# Shaping a minibinder against shikimate kinase

The target is a shikimate kinase from Spirochaetota, possibly a single domain of it. The site comprises an exposed β-strand edge, the neighboring helices and loops, and the C-terminal tail. All structures and effects on binding described here are inferred by computation, not observed in experiments.

Target sequence: MKQIALIGYRGCGKSTVGTLLAQKLDLPFYSLDQEIEKKEAKSINQIVQEKGWDYFRKIETEVLKSFEKKEGVLDCGGGIIEKETNRRILRKIPLVVFLKASLSVIHERLKDKTDRPSLTGSKDFLKEIQEVYERRIPLYEKTAHFIVEADEEAEDVAEMIRVLTIEENPF

Starting binder: MKEEILDAVKKIYEKIKKAKPKFTFLPDRSEGGNEEFTKIEAYGRILELAIKLDKEAKTPEEKKELLEEIEENAKILKEN

Computed backbone of the complex, before any changes:
């Protein structure tokens, strides 16, 4: 198994789990949001404020396509599954894992963070998280091969994903 | 052949059993099927069946049915 994509909402632990998983498998780790920011030389907030969400989703697709055959652990942005095109690209990756954290864990990890633009126009930050997350869950589930519950310690989550890679099975 | 498959399943199940995070296998997510997708689908099914064998099967008949399905999917993993 040479390519794994991690999907899930902000605050589910994808970056931490992804870094640990990459170390366990001796693979590179990539953050697609960081790659977008490098490509545009702007933060995601700036991209969206200046050019809108439609433009950001276009760049997200372009960057995702550029990783189509790259070995590594891919930390995908929380909204990567919004476009059907992206879902199709992800389903060509050998292993896609949805890191599903509870809403309470997501709320706790994000309660003081405002580094993304509003997706719904709601000023109630926690209500926005709930609305967006609940809408996205079916999209994550139709894209991933496995759901892994992500409320546990990052090391334990990474180890479960390592076991889910066929590389460790004795068949 | 069956004994090798059963031993392999026991080894992988012991790893899963000791792990704290739960997982759910989501079948039929492949959009452009290839050999690697066929293997991941078969592996996911084996893991799901191993859990059923340990926690849900109560009769020799139920266990036999689960073991037969495990063997079917294990053949897919070995075939290339």
């Amino acid at each position: 198994m040479k390519q794994i994509a991690l999907i899930g909402y902000r605050g589910c632990g994808k970056s931490t789990v992804g870094t640990l998983l990459a170390q366990k498998l001796d693979l590179p780790f990539y953050s697609l949001d960081q790659e977008i920011e490098k490509k545009e030389a702007k933060s995601i907030n700036q991209i969206v404020q200046e050019k809108g969400w439609d433009y950001f989703r276009k760049i997200e697709t372009e960057v995702l396509k550029s990783f189509e055959k790259k070995e590594g652990v891919l930390d995908c942005g929380g909204g990567i599954i919004e476009k059907e095109t992206n879902r199709r690209i992800l389903r060509k990756i050998p292993l896609v894992v949805f890191l599903k954290a509870s809403l309470s864990v997501i709320h706790e990890r994000l309660k003081d963070k405002t580094d993304r633009p509003s997706l719904t126009g709601s000023k109630d930050f926690l209500k926005e998280i709930q609305e967006v997350y609940e809408r996205r869950i079916p999209l994550y589930e139709k894209t991933a091969h496995f759901i892994v519950e992500a409320d546990e310690e990052a090391e334990d989550v990474a180890e479960m994903i390592r076991v889910l890679t066929i590389e460790e099975n004795p068949f | 052949m069956k004994e090798e498959i059963l031993d392999a399943v026991k080894k992988i199940y012991e790893k899963i059993k000791k792990a704290k995070p739960k997982f759910t296998f989501l079948p039929d997510r492949s959009e452009g099927g290839n050999e690697e997708f066929t293997k991941i689908e078969a592996y996911g099914r084996i893991l799901e069946l191993a859990i059923k064998l340990d926690k849900e099967a109560k009769t020799p008949e139920e266990k036999k049915e689960l073991l037969e399905e495990i063997e079917e999917n294990a053949k897919i993993l070995k075939e290339n």

The binder has 80 residues, so higher numbers always belong to the target. Each step is compared with the parent sequence, the best design up to that point, and its substitutions are kept only if the prediction improves.

## F37T+Y43W

In the binder's second helix, F37 rests against the target's R91, K92, P94 and H145, while Y43 contacts L164, I166 and N169 and hydrogen-bonds to the V163 backbone. What does F37T+Y43W do?

It is predicted to strengthen binding, and both substitutions are kept. T37 only grazes the target, but W43 preserves the tyrosine's contacts and adds P170 and F171. Its larger ring probably suits the nonpolar tail, though either substitution could contribute.

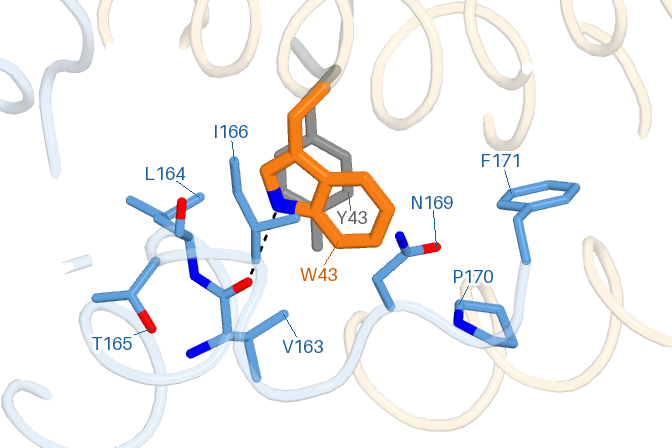
Y43W near V163, P170 and F171, with the old side chain gray, the new one orange and target residues blue. In every panel, a dashed line is a polar contact in that particular model; the text counts only contacts that most of the models share.

## A8M+W43M

How does A8M+W43M fare, replacing a first-helix alanine beside P170 and F171 and the tryptophan that shares those partners?

Predicted binding is greatly reduced. M8 finds no new partners, and M43 merely brushes L164, without the V163 hydrogen bond. A flexible chain seems a poor replacement for the broad ring.

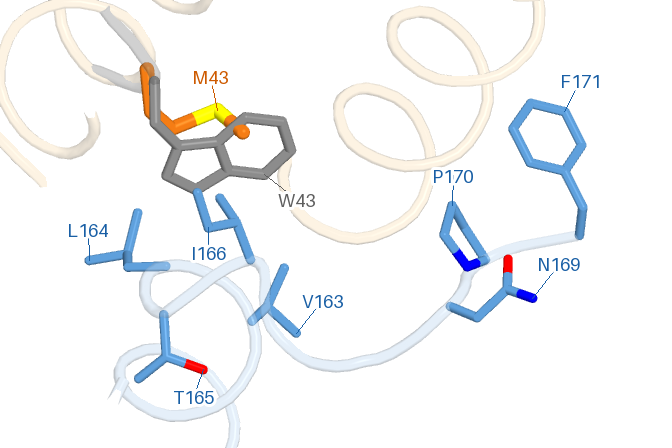
W43M beside target residues V163, L164 and F171.

## I16Y+T37E

I16, in the first helix, lightly touches M160, and T37 skims K92, I93 and P94. What follows from I16Y+T37E?

The design comes out far behind in the prediction. Y16 meets V163, while E37 stays at the fringe of R91, P94 and H145 without forming a salt bridge. These contacts do not explain so large a drop.

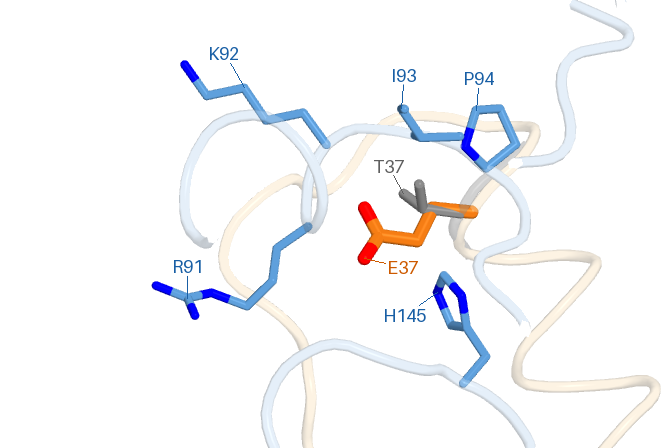
T37E near target residues R91, P94 and H145.

## T24Y+W43M

T24, on the binder's strand, pairs backbone to backbone with I147, and W43 lies across the target's tail. What happens with T24Y+W43M?

This is a much poorer predicted binder. Y24 maintains the pairing, but M43 contacts only I166. A second large setback involving W43M suggests that the ring matters, although that substitution is not tested alone.

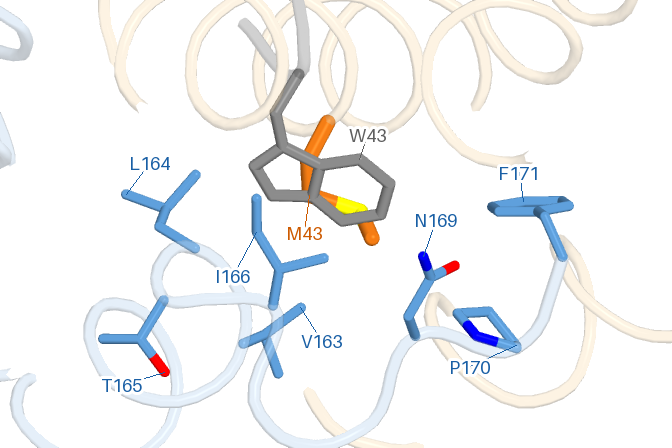
W43M with target residues I166, N169 and P170.

## K22H+L47S

K22 pairs with the backbone of E149, and L47, in the second helix, just reaches F146 and L164. Does K22H+L47S change the outlook?

It is predicted to weaken binding sharply. H22 keeps the strand pairing, whereas S47 has no lasting target contact. A small polar residue may leave a gap in nonpolar packing, possibly within the binder itself.

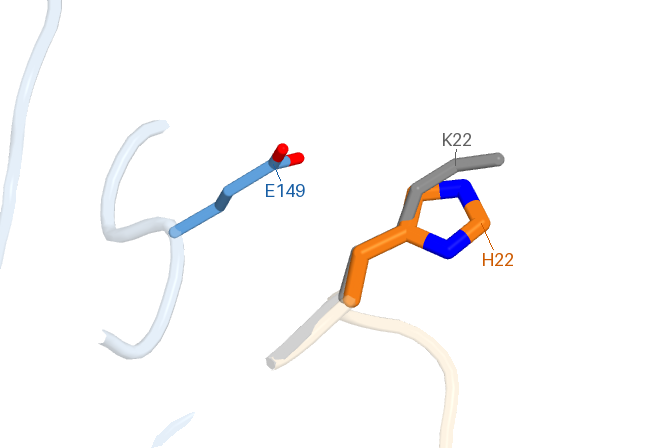
K22H opposite the target's E149.

## A19R+K22M

A19, in the first helix, sits against M160, and K22 lies along E149. What is the effect of A19R+K22M?

Predicted binding is reduced, even though R19 adds a salt bridge to E159 and contact with V163. M22 retains the backbone pairing. Lost contacts elsewhere, including binder K20 with D156, may offset the gains.

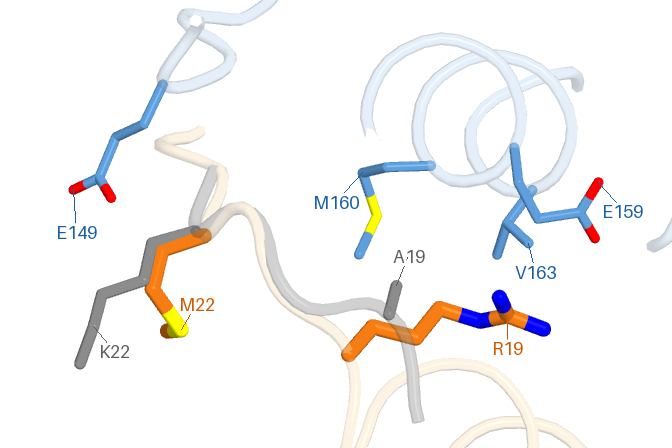
K22M and A19R with target residues E149, E159 and M160.

## K22F+L47I

What if K22F+L47I puts a ring in place of the lysine facing E149 and reshapes the leucine that grazes F146 and L164?

The pair falls far behind in the prediction. F22 spreads onto V148, E152, D156, V157 and M160, while I47 only brushes L164. Covering acidic residues with a nonpolar ring may be costly, as may β-branching in the helix.

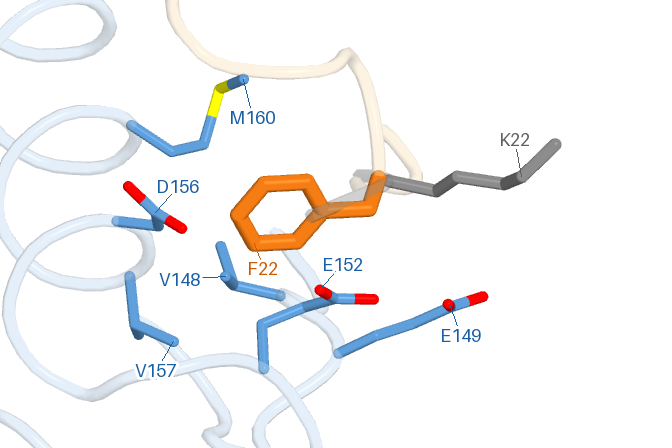
K22F among target residues E149, E152, D156 and M160.

## L26M+S30F

In the loop after the binder's strand, L26 contacts E141, A144, H145 and I147, and S30 hydrogen-bonds to H145. Where does L26M+S30F lead?

Predicted binding is improved, making this the parent sequence. M26 loses E141 but preserves a backbone hydrogen bond with H145, and F30 settles against H145 and F146. Aromatic packing plausibly repays the serine's lost bond, though the two substitutions cannot be separated.

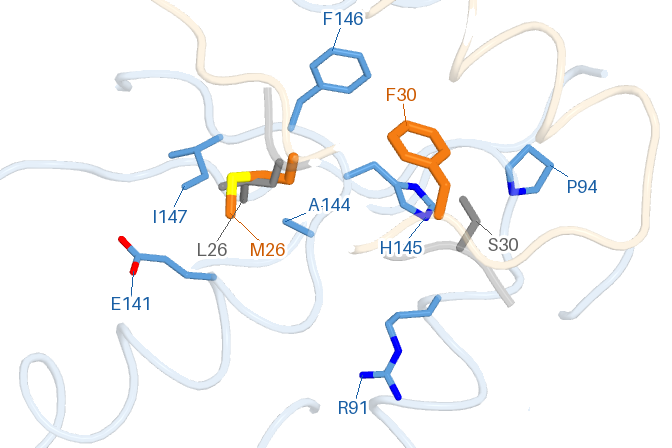
L26M and S30F around target residues H145, F146 and I147.

## A19N+F25N

A19 now touches E159 and M160, and the strand residue F25 leans on F146. How does the binder respond to A19N+F25N?

It becomes a poorer predicted binder. N19 hydrogen-bonds to E152 and the E149 backbone, but N25 lets go of the target. Binder K22 gains a backbone bond with I147, suggesting that the strand slips.

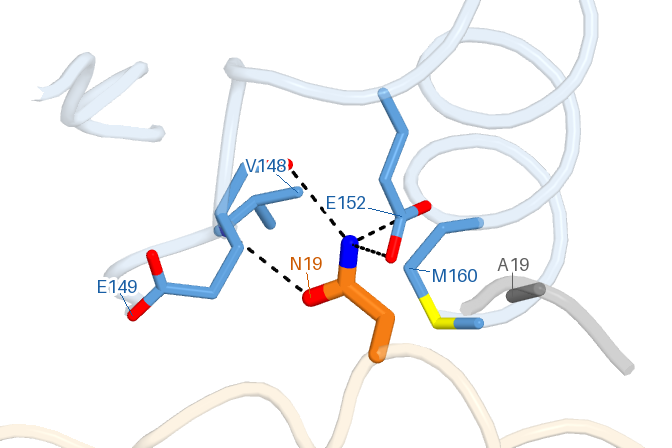
A19N near target residues E149 and E152, with the old binder laid onto the new pose.

## K22R+F25L

K22R+F25L keeps a positive charge beside E149 and a nonpolar residue against F146. Does the prediction move?

Yes, the pair is predicted to weaken binding. Both positions keep their partners, so the contacts offer no clear cause. Leucine may simply cover F146 less well than a ring does.

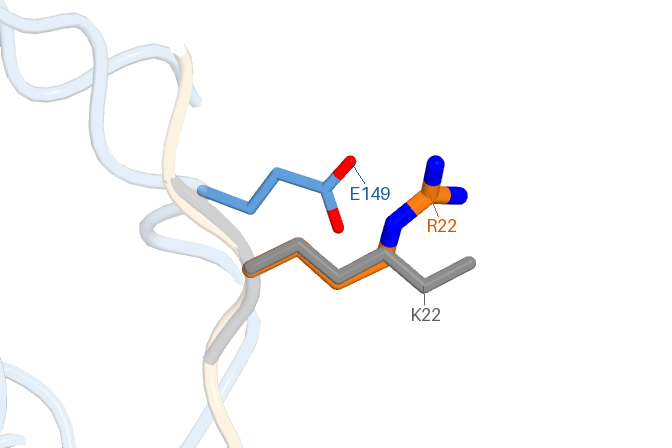
K22R next to the target's E149.

## F25A+R29Y

F25 meets F146, while the loop residue R29 hydrogen-bonds to the backbones of E141 and K142 and touches A144 and H145. What comes of F25A+R29Y?

Predicted binding is much reduced. A25 still reaches F146 but offers little surface, and Y29 only rests against K142. Losing both the ring at 25 and the loop's hydrogen bonds probably loosens this region.

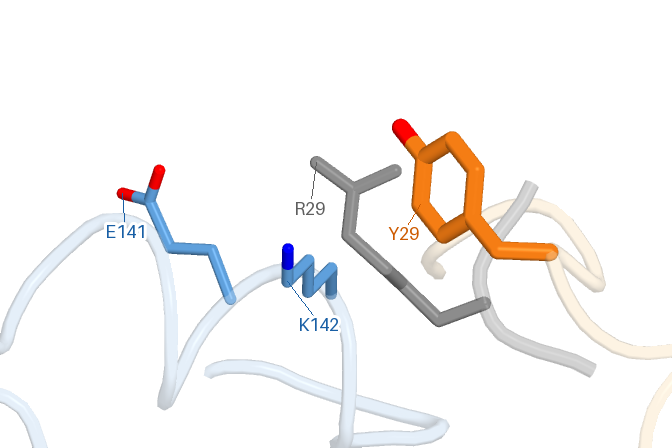
R29Y by target residues E141 and K142, with the old binder superimposed on the new pose.

## A8G+P21S

A8 touches P170 and F171, and P21, just before the binder's strand, contacts E152, D156, V157 and M160. What does A8G+P21S bring?

Predicted binding is essentially unchanged, so the parent sequence stays. G8 hardly reaches the tail, while S21 retains M160 and hydrogen-bonds to the E149 backbone. That bond may balance the lost packing.

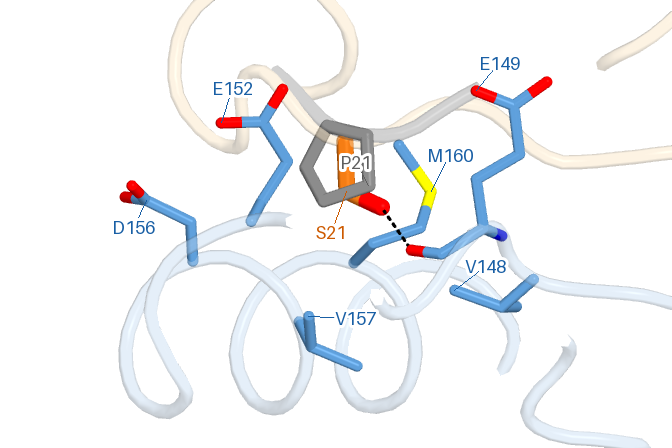
P21S with target residues E149, E152 and M160.

## P21S+R29N

How about P21S+R29N, changing that same proline along with the arginine bonded to the E141 and K142 backbones?

This pair comes out ahead in the prediction and is carried forward. S21 again bonds to E149, and N29 bonds to the backbones of E141 and A144 while touching K142 and T143. A compact amide appears to fit this stretch of backbone, though neither substitution is tested alone.

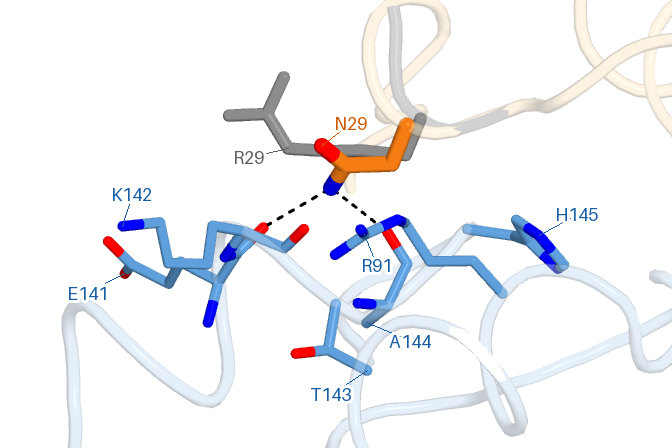
R29N beside target residues E141, T143 and A144.

## K22E+E36R

K22E+E36R reverses two charges, one facing E149 and one in the second helix against P94. What is the result?

It is predicted to weaken binding greatly. R36 gains the target's M1 and a salt bridge with E167, but E22, though still paired through its backbone, brings negative charge close to E149. Repulsion there is a likely contributor.

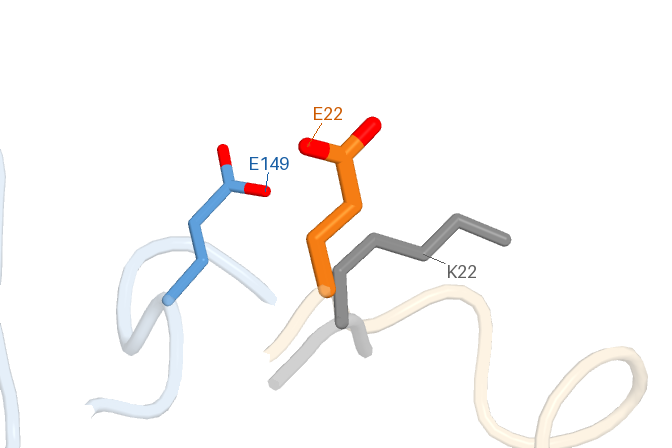
K22E facing the target's E149.

## K20G+I40Q

The loop residue K20 touches D156, and I40, in the second helix, contacts P94, F146 and I166. How does K20G+I40Q compare?

It is a better predicted binder and becomes the parent sequence. G20 makes only glancing contact. Q40 keeps P94 and F146, adds L95 and hydrogen-bonds to the L164 backbone. Glutamine may help by combining packing with a polar tip, and glycine may relax the turn.

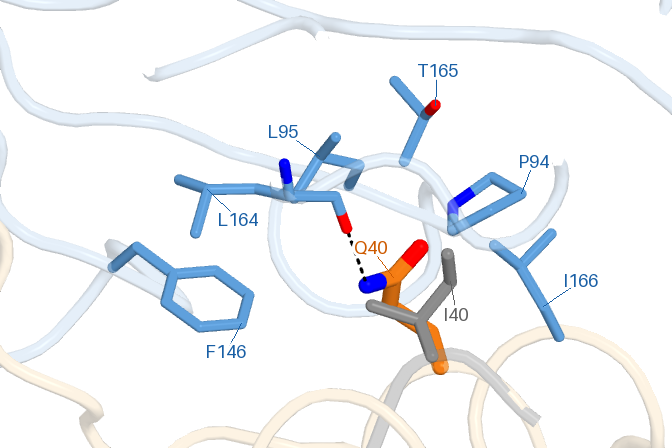
I40Q among target residues P94, L95, F146 and L164.

## K15Q+F23M

K15, in the first helix, touches V163 and forms a salt bridge with E168, while the strand's F23 nestles among F146, M160 and L164. What does K15Q+F23M do?

It leaves the design far behind in the prediction. Q15 retains V163 but loses the salt bridge, and M23 no longer reaches F146. Either the missing charge or the missing ring could be responsible.

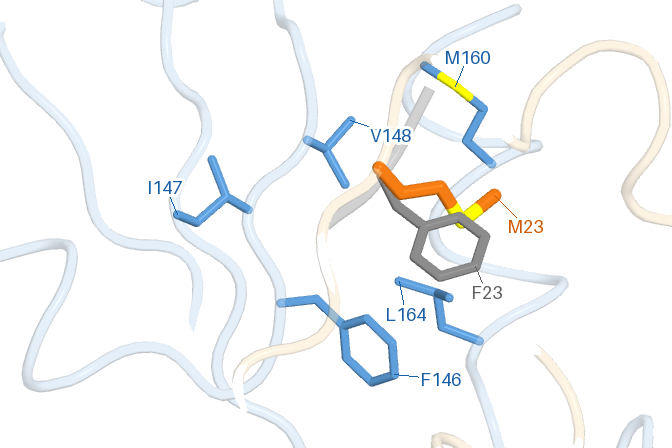
F23M near target residues F146, M160 and L164.

## The resulting design

The best design carries K20G+P21S+L26M+R29N+S30F+F37T+I40Q+Y43W. It is a far better predicted binder than the starting sequence, and its interface is modelled with confidence.

Final binder: MKEEILDAVKKIYEKIKKAGSKFTFMPDNFEGGNEETTKQEAWGRILELAIKLDKEAKTPEEKKELLEEIEENAKILKEN

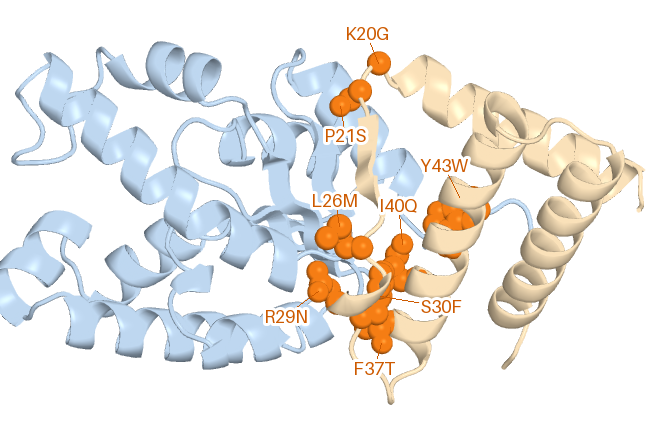
The final complex, with the target pale blue, the binder pale orange and side chains that differ from the start as orange spheres.

## What does this target want from a binder?

The predictions favor backbone pairing from binder positions 22, 24 and 26 to the target's E149, I147 and H145. They favor phenylalanines at 23 and 25 against F146, and tryptophan at 43 along the tail, where nonpolar binder residues such as A8, I12 and I46 surround F171. Methionine at 26 and phenylalanine at 30 are favored together beside H145.

Around this core, the preferred designs bond to target backbone through neutral polar side chains: serine at 21, asparagine at 29 and glutamine at 40. They also retain lysines at 15 and 22, near E168 and E149.

The predictions argue against removing the rings at 23, 25 or 43, placing an acid at 22, or replacing L47 with serine or isoleucine. Added contacts alone do not ensure better predicted binding. Because every step combines two substitutions, each preference at a single position remains an inference.